# Swapping side chains in a minibinder against RsbW

The target was the bacterial serine-protein kinase RsbW.

Target sequence: MKISFQVDSDLKSLDTVLNYFEQLEPAGIPKKDWLQCQLALAEGFTNAVRHAHRHLPPEIPIEIEIEITRSQMEIRIWDRGSVFDLEDFIEKNAHRDHIFSGHGQGLPILQKIADQLSYTHTEDQRNCLLIIKQFSRHESDRAPRFS

Starting binder: SREDRRRFLREIIRILRELDRAEEAARARGLPPSDVVVPASSLLPEFDSLVDRYGDHDDEEVRLLADFAKDEMERRVAEAERAERARR

Backbone model:
């Protein structure tokens, strides 16, 4: 299942983004994984609005793609922030314990949720934040007991 | 419950935004990145209040999100404490 949509770059659009996410219905998705993906989406969207588009008008949209398979959720959040802001963001986080592409202070939650996380500039003058979460049901993984 | 879950998500994002602003202000003063993470621990009382309100919630989905948020903040504090020890 895959959906694509765009919203204005405005924090008021968060409810609309969450409405789209909830239309996917968590059939067969572990509740814990689904809730963590919802939080990841909300955080990624907020980062796009507050950081990537901080100097852009709100009508320049944030574009979102969500794909669900039996074993994972894949979230792409596209923004039009400058490549300089992206590179500066990555460099400022280079000396932190991160596994994938860098991010802002609000993105440590994404590092905790995502099995794969990247934030890259693409040739169409967009940046793509990619969040992949594997569903724990298939691997018999257990949630942290002290989390 | 859906409404409570969204309210909690917004509160977490608001706190993370305040952390971002604290970090930006510290950078403007020329502080090293390790000194920026220490101010995150000054937001623990506000974060603990939020987790207490939602950690005992009747809705399991809200409790699961609260547990996850608590674990993330504890991770940030531990990282800040390691960074302080490394500087000494």
């Amino acid at each position: 299942m895959k959906i694509s949509f765009q919203v204005d770059s405005d924090l008021k659009s968060l409810d609309t983004v969450l409405n789209y996410f909830e239309q996917l219905e968590p059939a067969g998705i572990p509740k814990k994984d689904w809730l963590q993906c919802q939080l990841a989406l909300a955080e990624g969207f907020t980062n796009a609005v507050r950081h990537a588009h901080r100097h852009l008008p709100p009508e320049i949209p944030i574009e979102i793609e969500i794909e669900i398979t039996r074993s994972q959720m894949e979230i792409r959040i596209w923004d039009r922030g400058s490549v300089f802001d992206l590179e500066d963001f990555i460099e400022k986080n280079a000396h932190r314990d991160h596994i994938f592409s860098g991010h802002g202070q609000g993105l440590p939650i994404l590092q905790k949720i995502a099995d794969q996380l990247s934030y890259t500039h693409t040739e169409d003058q967009r940046n793509c934040l990619l969040i992949i979460k594997q569903f724990s049901r298939h691997e018999s993984d257990r949630a942290p007991r002290f989390s | 419950s859906r409404e409570d879950r969204r309210r909690f998500l917004r509160e977490i994002i608001r706190i993370l935004r305040e952390l971002d602003r604290a970090e930006e202000a510290a950078r403007a003063r020329g502080l090293p990145p390790s000194d920026v993470v220490v101010p995150a621990s000054s937001l623990l009382p506000e974060f603990d209040s939020l987790v207490d309100r939602y950690g005992d919630h009747d809705d399991e989905e809200v409790r699961l999100l609260a547990d996850f948020a608590k674990d993330e903040m504890e991770r940030r504090v531990a990282e800040a404490e390691r960074a302080e020890r490394a500087r000494r």

All structures and changes in binding described here came from computation, and none was measured.

## L19V and E61F

The first mutant combined L19V in binder helix 1 with E61F in helix 3. L19 had no lasting target contact, while E61 lay against the target's K31 and L35. The pair was predicted to weaken binding greatly and was dropped. No reliable bound arrangement emerged, so the contacts could not show which swap was responsible.

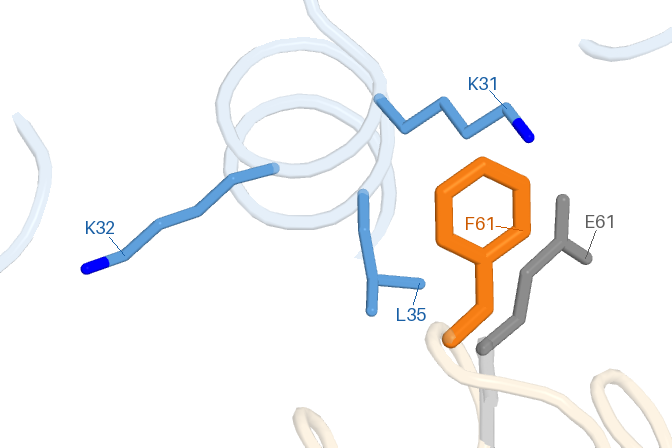
E61F beside target K31, K32 and L35, with the old side chain in gray, the new one in orange and target residues in blue. Only one of the repeated predictions is pictured each time, with dashes for its possible hydrogen bonds; some don't hold up in repeat predictions, and the text doesn't count them.

## R5N and D20T

In helix 1, binder R5 formed a salt bridge with target E22 and a hydrogen bond to Q38, while binder D20 only grazed target H51. Swapping them for asparagine and threonine weakened predicted binding sharply, and the starting sequence stayed. The mutant could not be placed with confidence. Losing arginine's charge and reach may have hurt, but neither swap was tested alone.

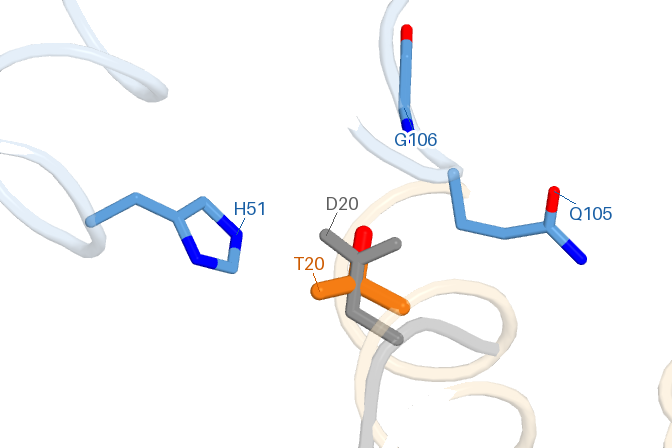
D20T, overlaid on the earlier design's pose, with target H51, Q105 and G106.

## D71E

Binder D71, in helix 3, made only glancing contact with target K112. Lengthening it to glutamate left predicted binding about the same, so the swap was not kept. E71 did form a salt bridge with K112, but the attraction may have been offset by the cost of shedding water and ordering flexible side chains.

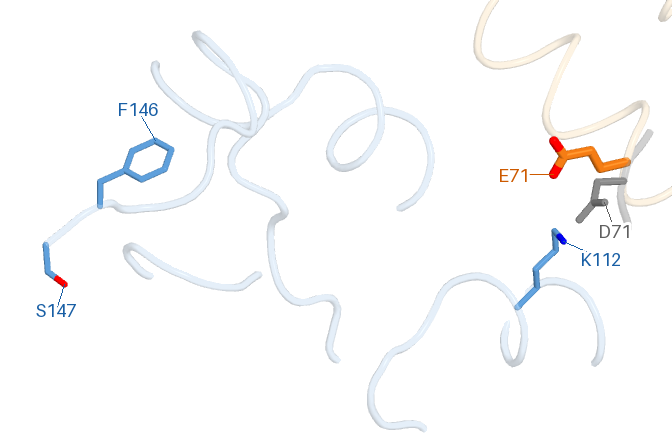
D71E with target K112, F146 and S147.

## R75E

One turn along helix 3, binder R75, which just brushed target P108, became glutamate. This was predicted to strengthen binding, and the mutant became the working design. E75 formed a salt bridge with target K112, and binder E72 settled against that lysine too. Elsewhere, binder E24 paired with target K92. Unlike D71E, this swap also removed a positive charge near K112, which may explain the difference.

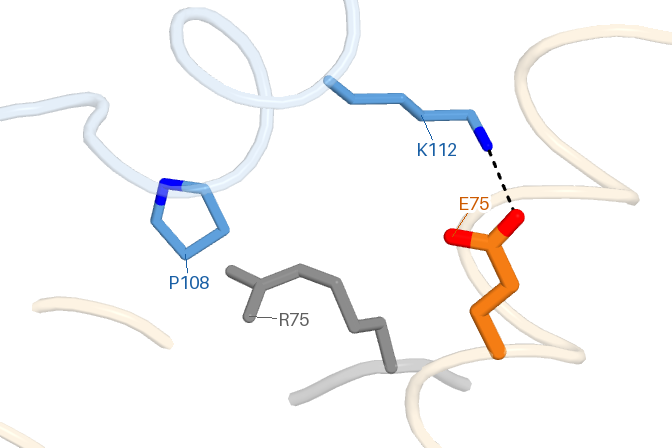
R75E with target P108 and K112.

## R17Q

Binder R17, in helix 1, rested on target T46 and R50, putting like charges close together. Glutamine here strengthened predicted binding and was carried forward. Q17 still lay against both residues and added hydrogen bonds to target E43 and R50. A neutral amide probably suited this spot because it can donate to an acid and accept from an arginine while repelling neither.

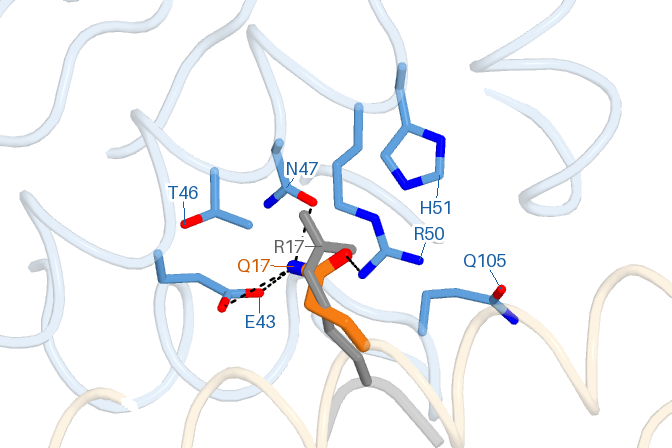
R17Q among target E43, T46, N47, R50 and H51.

## R6T

Threonine replaced binder R6, a helix 1 residue that formed salt bridges with target D15 and E22, hydrogen-bonded to N19 and lay across L18. Binding was predicted to weaken greatly, so R6 stayed. T6 retained only a faint contact with L18. The short, neutral side chain apparently could not stand in for an arginine spanning this acidic patch.

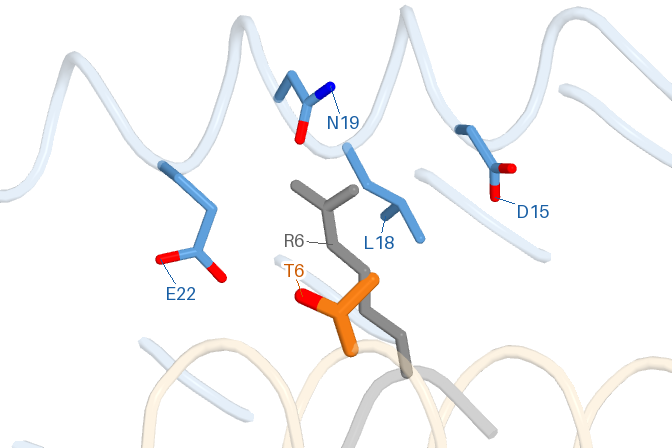
R6T with target D15, L18, N19 and E22.

## R21K

Binder R21, in helix 1, sat near the like charge of target R50. With lysine in its place, predicted binding was essentially unchanged, and the working design kept R21. K21 made no persistent target contact. The swap preserved the positive charge and added no attraction, which likely explains its lack of effect.

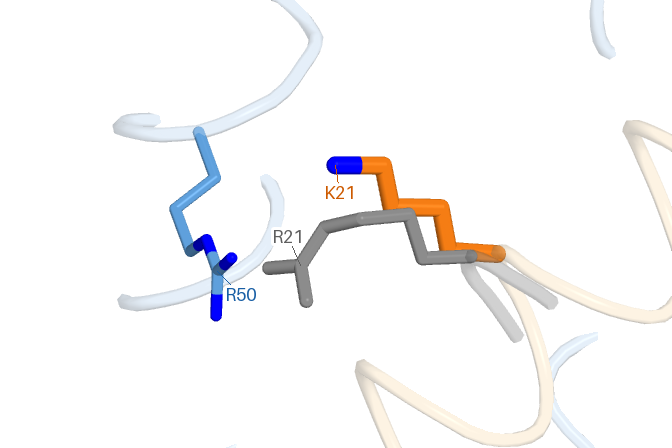
R21K with target R50.

## D20L and F68Y

This mutant put leucine at binder D20, near the like charge of target E43, and tyrosine at binder F68, whose ring reached from helix 3 to target Q36, L39, I109, K112 and I113. Together they were predicted to weaken binding severely, and neither was kept.

L20 met target G106 and P108, but Y68 held on to only L39 and I113. Binder L9 gained target L18, while binder R5 and R6 lost their links to target Q38 and D15, respectively. A hydroxyl may have fitted poorly in the largely nonpolar site around F68, though D20L could also have contributed.

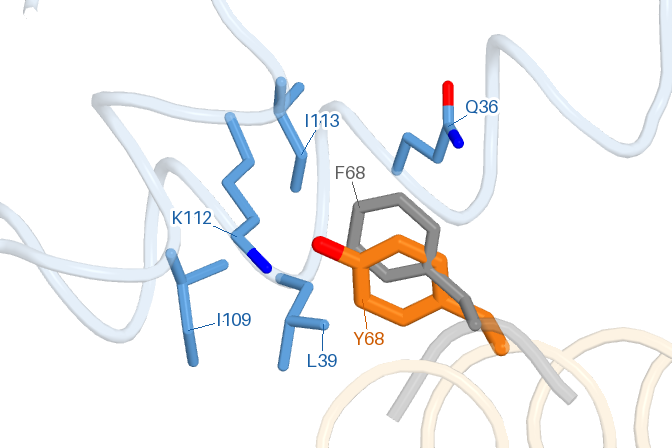
F68Y with target Q36, L39, I109, K112 and I113.

## L64E and F68I

In helix 3, binder L64, which touched target K31, K32 and L35, became glutamate, and F68, in the site just described, became isoleucine. Predicted binding weakened, and the pair was discarded. E64 formed a salt bridge with K32 but left K31. I68 reached only target Q36 and L39, and binder I13 lost L39. Isoleucine was plausibly too short to replace the ring, although its effect was not isolated.

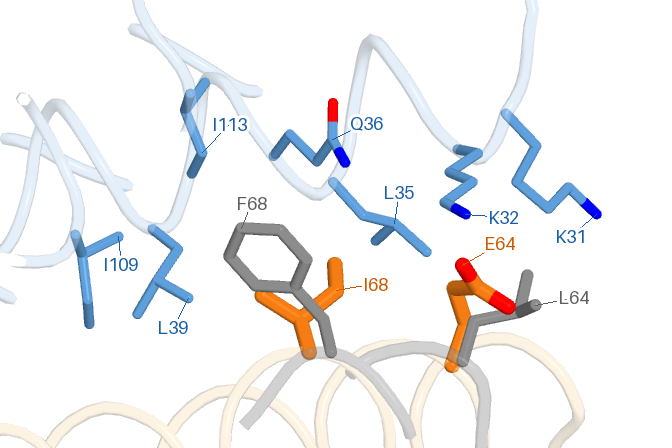
F68I and L64E with target K31, K32, L35, Q36, L39, I109 and I113.

## I12L

Binder I12, in helix 1, scarcely reached target L39. The swap to leucine was predicted to strengthen binding, and it joined the working design. L12 now sat firmly against L39. Leucine branches one carbon farther from the backbone than isoleucine, which probably put the same nonpolar bulk where the target could meet it.

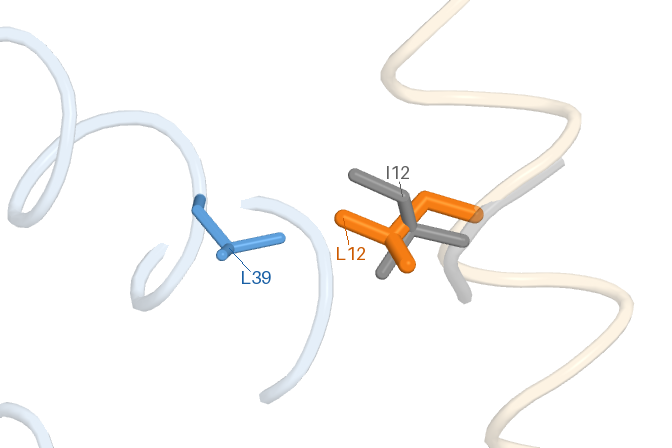
I12L with target L39.

## R2K

Near the start of helix 1, binder R2 lay against target E22 in a salt bridge. Lysine made no appreciable difference to predicted binding and was not adopted. K2 kept the same interactions, suggesting that either positive side chain would serve. Contacts also appeared from binder R10, Q17 and D71 to target L14, N47 and K112, respectively, without a net benefit.

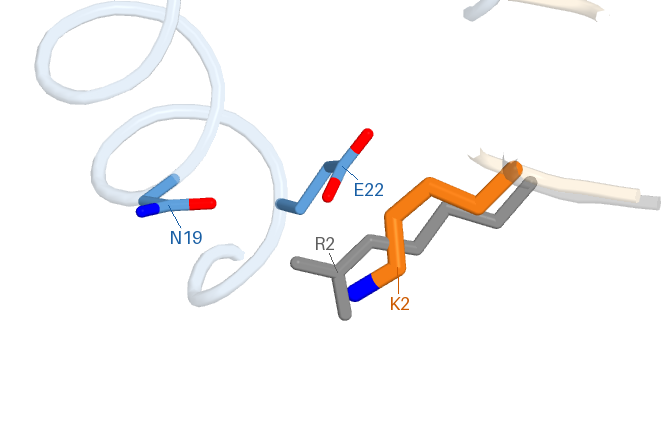
R2K with target N19 and E22.

## R2N and R21D

Binder R2, paired with target E22, became asparagine, while binder R21, close to target R50, became aspartate. Predicted binding held steady, so the working design did not change. N2 still touched E22 without the salt bridge, and D21 gained one with R50. Binder R5, L9 and R10 added contacts with target W34, L18 and D15, respectively. The swaps may have cancelled out, or each may have mattered little.

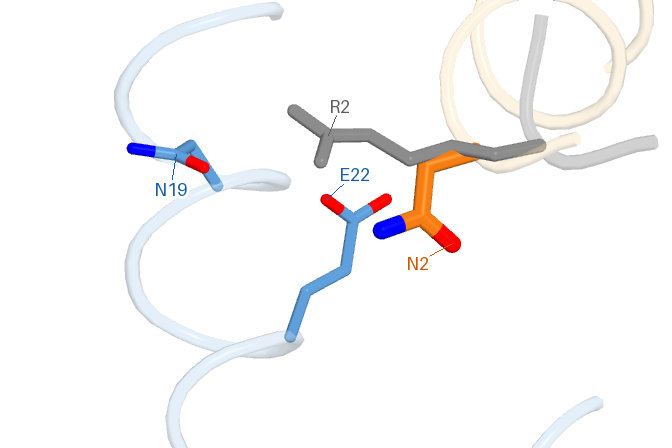
R2N with target N19 and E22.

## I13A and E24A

Alanine replaced two helix 1 residues: binder I13, nestled among target L39, A42, E43 and T46, and binder E24, which skimmed target H51. A large weakening of binding was predicted, and both were left behind. A13 hardly reached E43 and T46, and A24 had no stable partner. The binder shifted, with its L9 gaining target L18 and its Q17 losing the hydrogen bond to E43. Lost nonpolar bulk at position 13 seemed the likelier cause, but the pairing left that unproven.

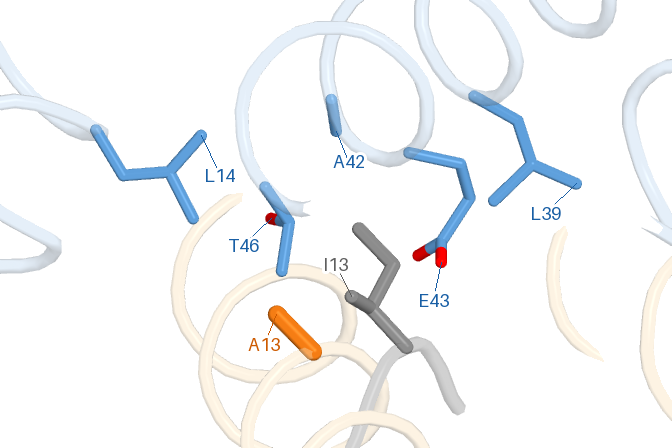
I13A with target L14, L39, A42, E43 and T46.

## R10A

Binder R10, in helix 1, formed a salt bridge with target D15. Trimming it to alanine had little effect on predicted binding, and R10 was retained. A10 lost touch with the target, while binder D71 gained a salt bridge with target K112. That may have compensated, or R10 may have been dispensable because binder R6 also engaged D15.

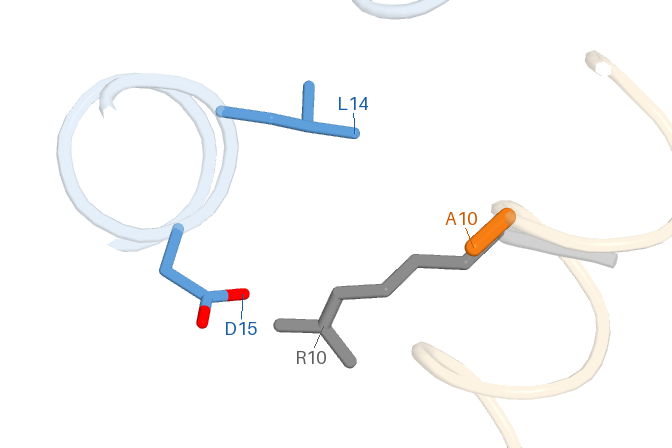
R10A with target L14 and D15.

## E23N

Binder E23, in helix 1, had no regular partner on the target and was swapped for asparagine. The mutant was predicted to bind about as well as the working design and was set aside. N23 found no partner either, so the position probably contributed little to the interface.

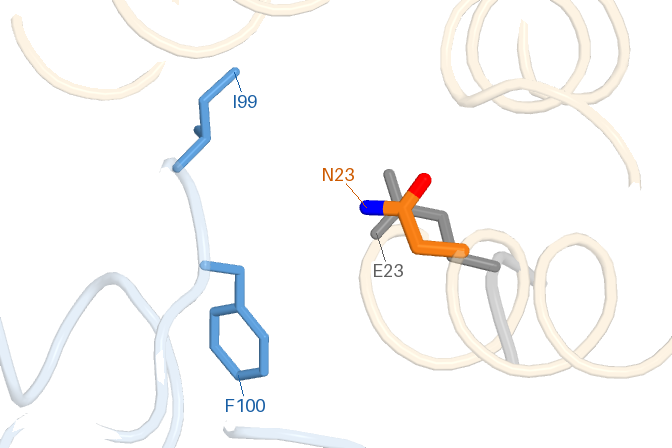
E23N with target I99 and F100.

## L65F

Binder L65, in helix 3, leaned on target L35. Enlarging it to phenylalanine was predicted to weaken binding greatly, so leucine stayed. F65 touched both L35 and L39, and binder L9 gained target A42. However, binder I13, Q17 and E72 lost interactions with target L39, E43 and K112, respectively. The ring may have crowded an already filled interface and disturbed the fit of both helices.

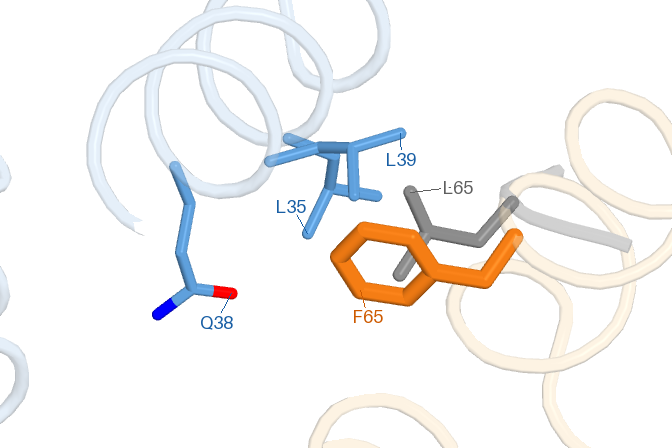
L65F with target L35, Q38 and L39.

## R21D and L64I

Aspartate again replaced binder R21 near target R50, this time alongside isoleucine at binder L64, which touched target K31 and L35. The combination was predicted to strengthen binding, and both swaps entered the working design.

D21 formed a salt bridge with R50, I64 added target K32 to its contacts, and binder Q17 gained a hydrogen bond to target N47. Turning repulsion into attraction and adjusting the packing could both have helped. R21D had brought no gain alongside R2N, however, and neither it nor L64I was tested alone.

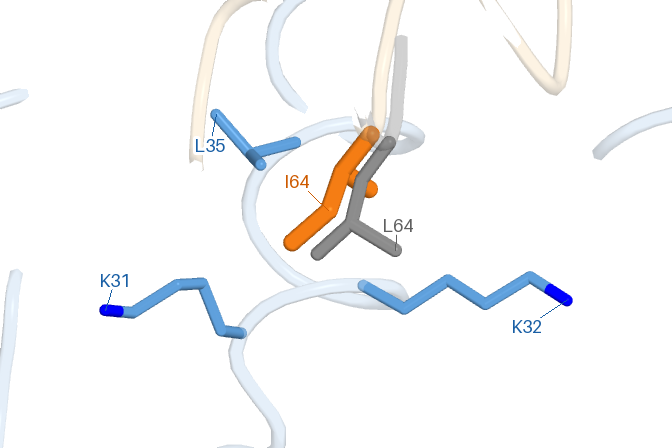
L64I with target K31, K32 and L35.

## L16R

Binder L16, in helix 1, lay against target I109. Arginine in its place weakened predicted binding and was not kept. R16 still touched I109 and formed a salt bridge with target E43, but binder R6 lost its bridge to target D15. Placing a charge against a nonpolar surface may have cost more than the new pairing returned.

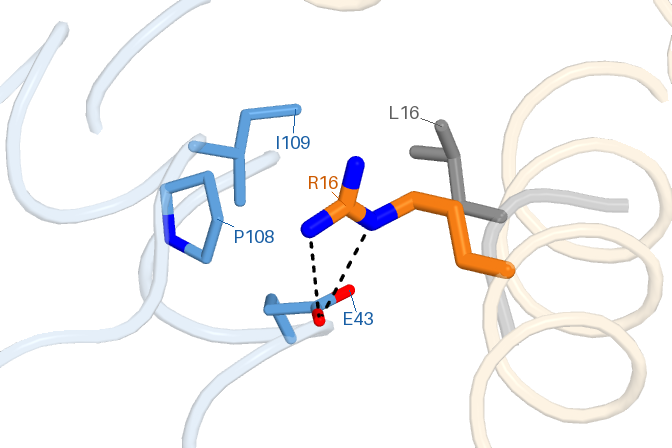
L16R with target E43, P108 and I109.

## The final design and what RsbW wants from a binder

The best design carried I12L, R17Q, R21D, L64I and R75E, which together were predicted to strengthen binding greatly over the start.

Final binder: SREDRRRFLRELIRILQELDDAEEAARARGLPPSDVVVPASSLLPEFDSLVDRYGDHDDEEVRILADFAKDEMEERVAEAERAERARR

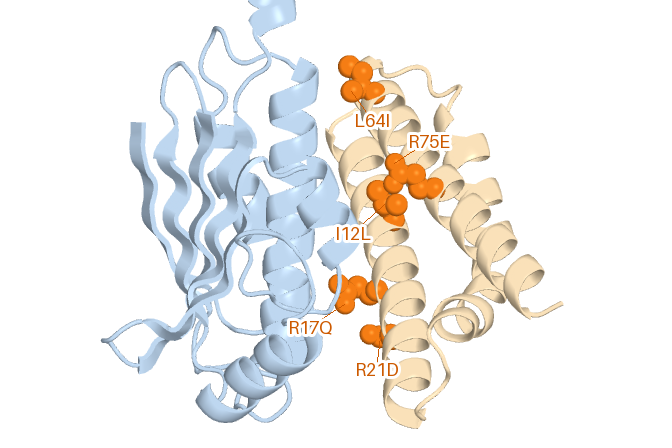
The final complex, with the target in pale blue, the binder in pale orange and side chains that differ from the start as orange spheres.

The predictions favored a closely fitted nonpolar center. Binder L9, L12 and I13 gathered around target L39, binder L16 met target I109, and binder I64 and L65 covered target L35. Binder F68 spanned target L39, I109 and I113. Shape mattered, with leucine preferred over isoleucine at position 12 and over phenylalanine at 65.

Around that center, they favored polar side chains matched to the local charge. Binder R6 served the target's acidic D15 and E22, with binder R5 alongside, and neutral binder Q17 linked target E43, N47 and R50. Acids at binder positions 75 and 21 faced target K112 and R50, respectively, with clearer evidence for 75. Binder positions 2, 10, 23 and 71 tolerated the swaps tried.

The predictions argued against shortening binder R6, enlarging L65 or putting arginine at 16 and, on the evidence of paired swaps only, against shrinking I13 or replacing F68. A new salt bridge was not enough in itself: the favored mutants relieved likely repulsion or refined the packing while leaving the nonpolar center intact.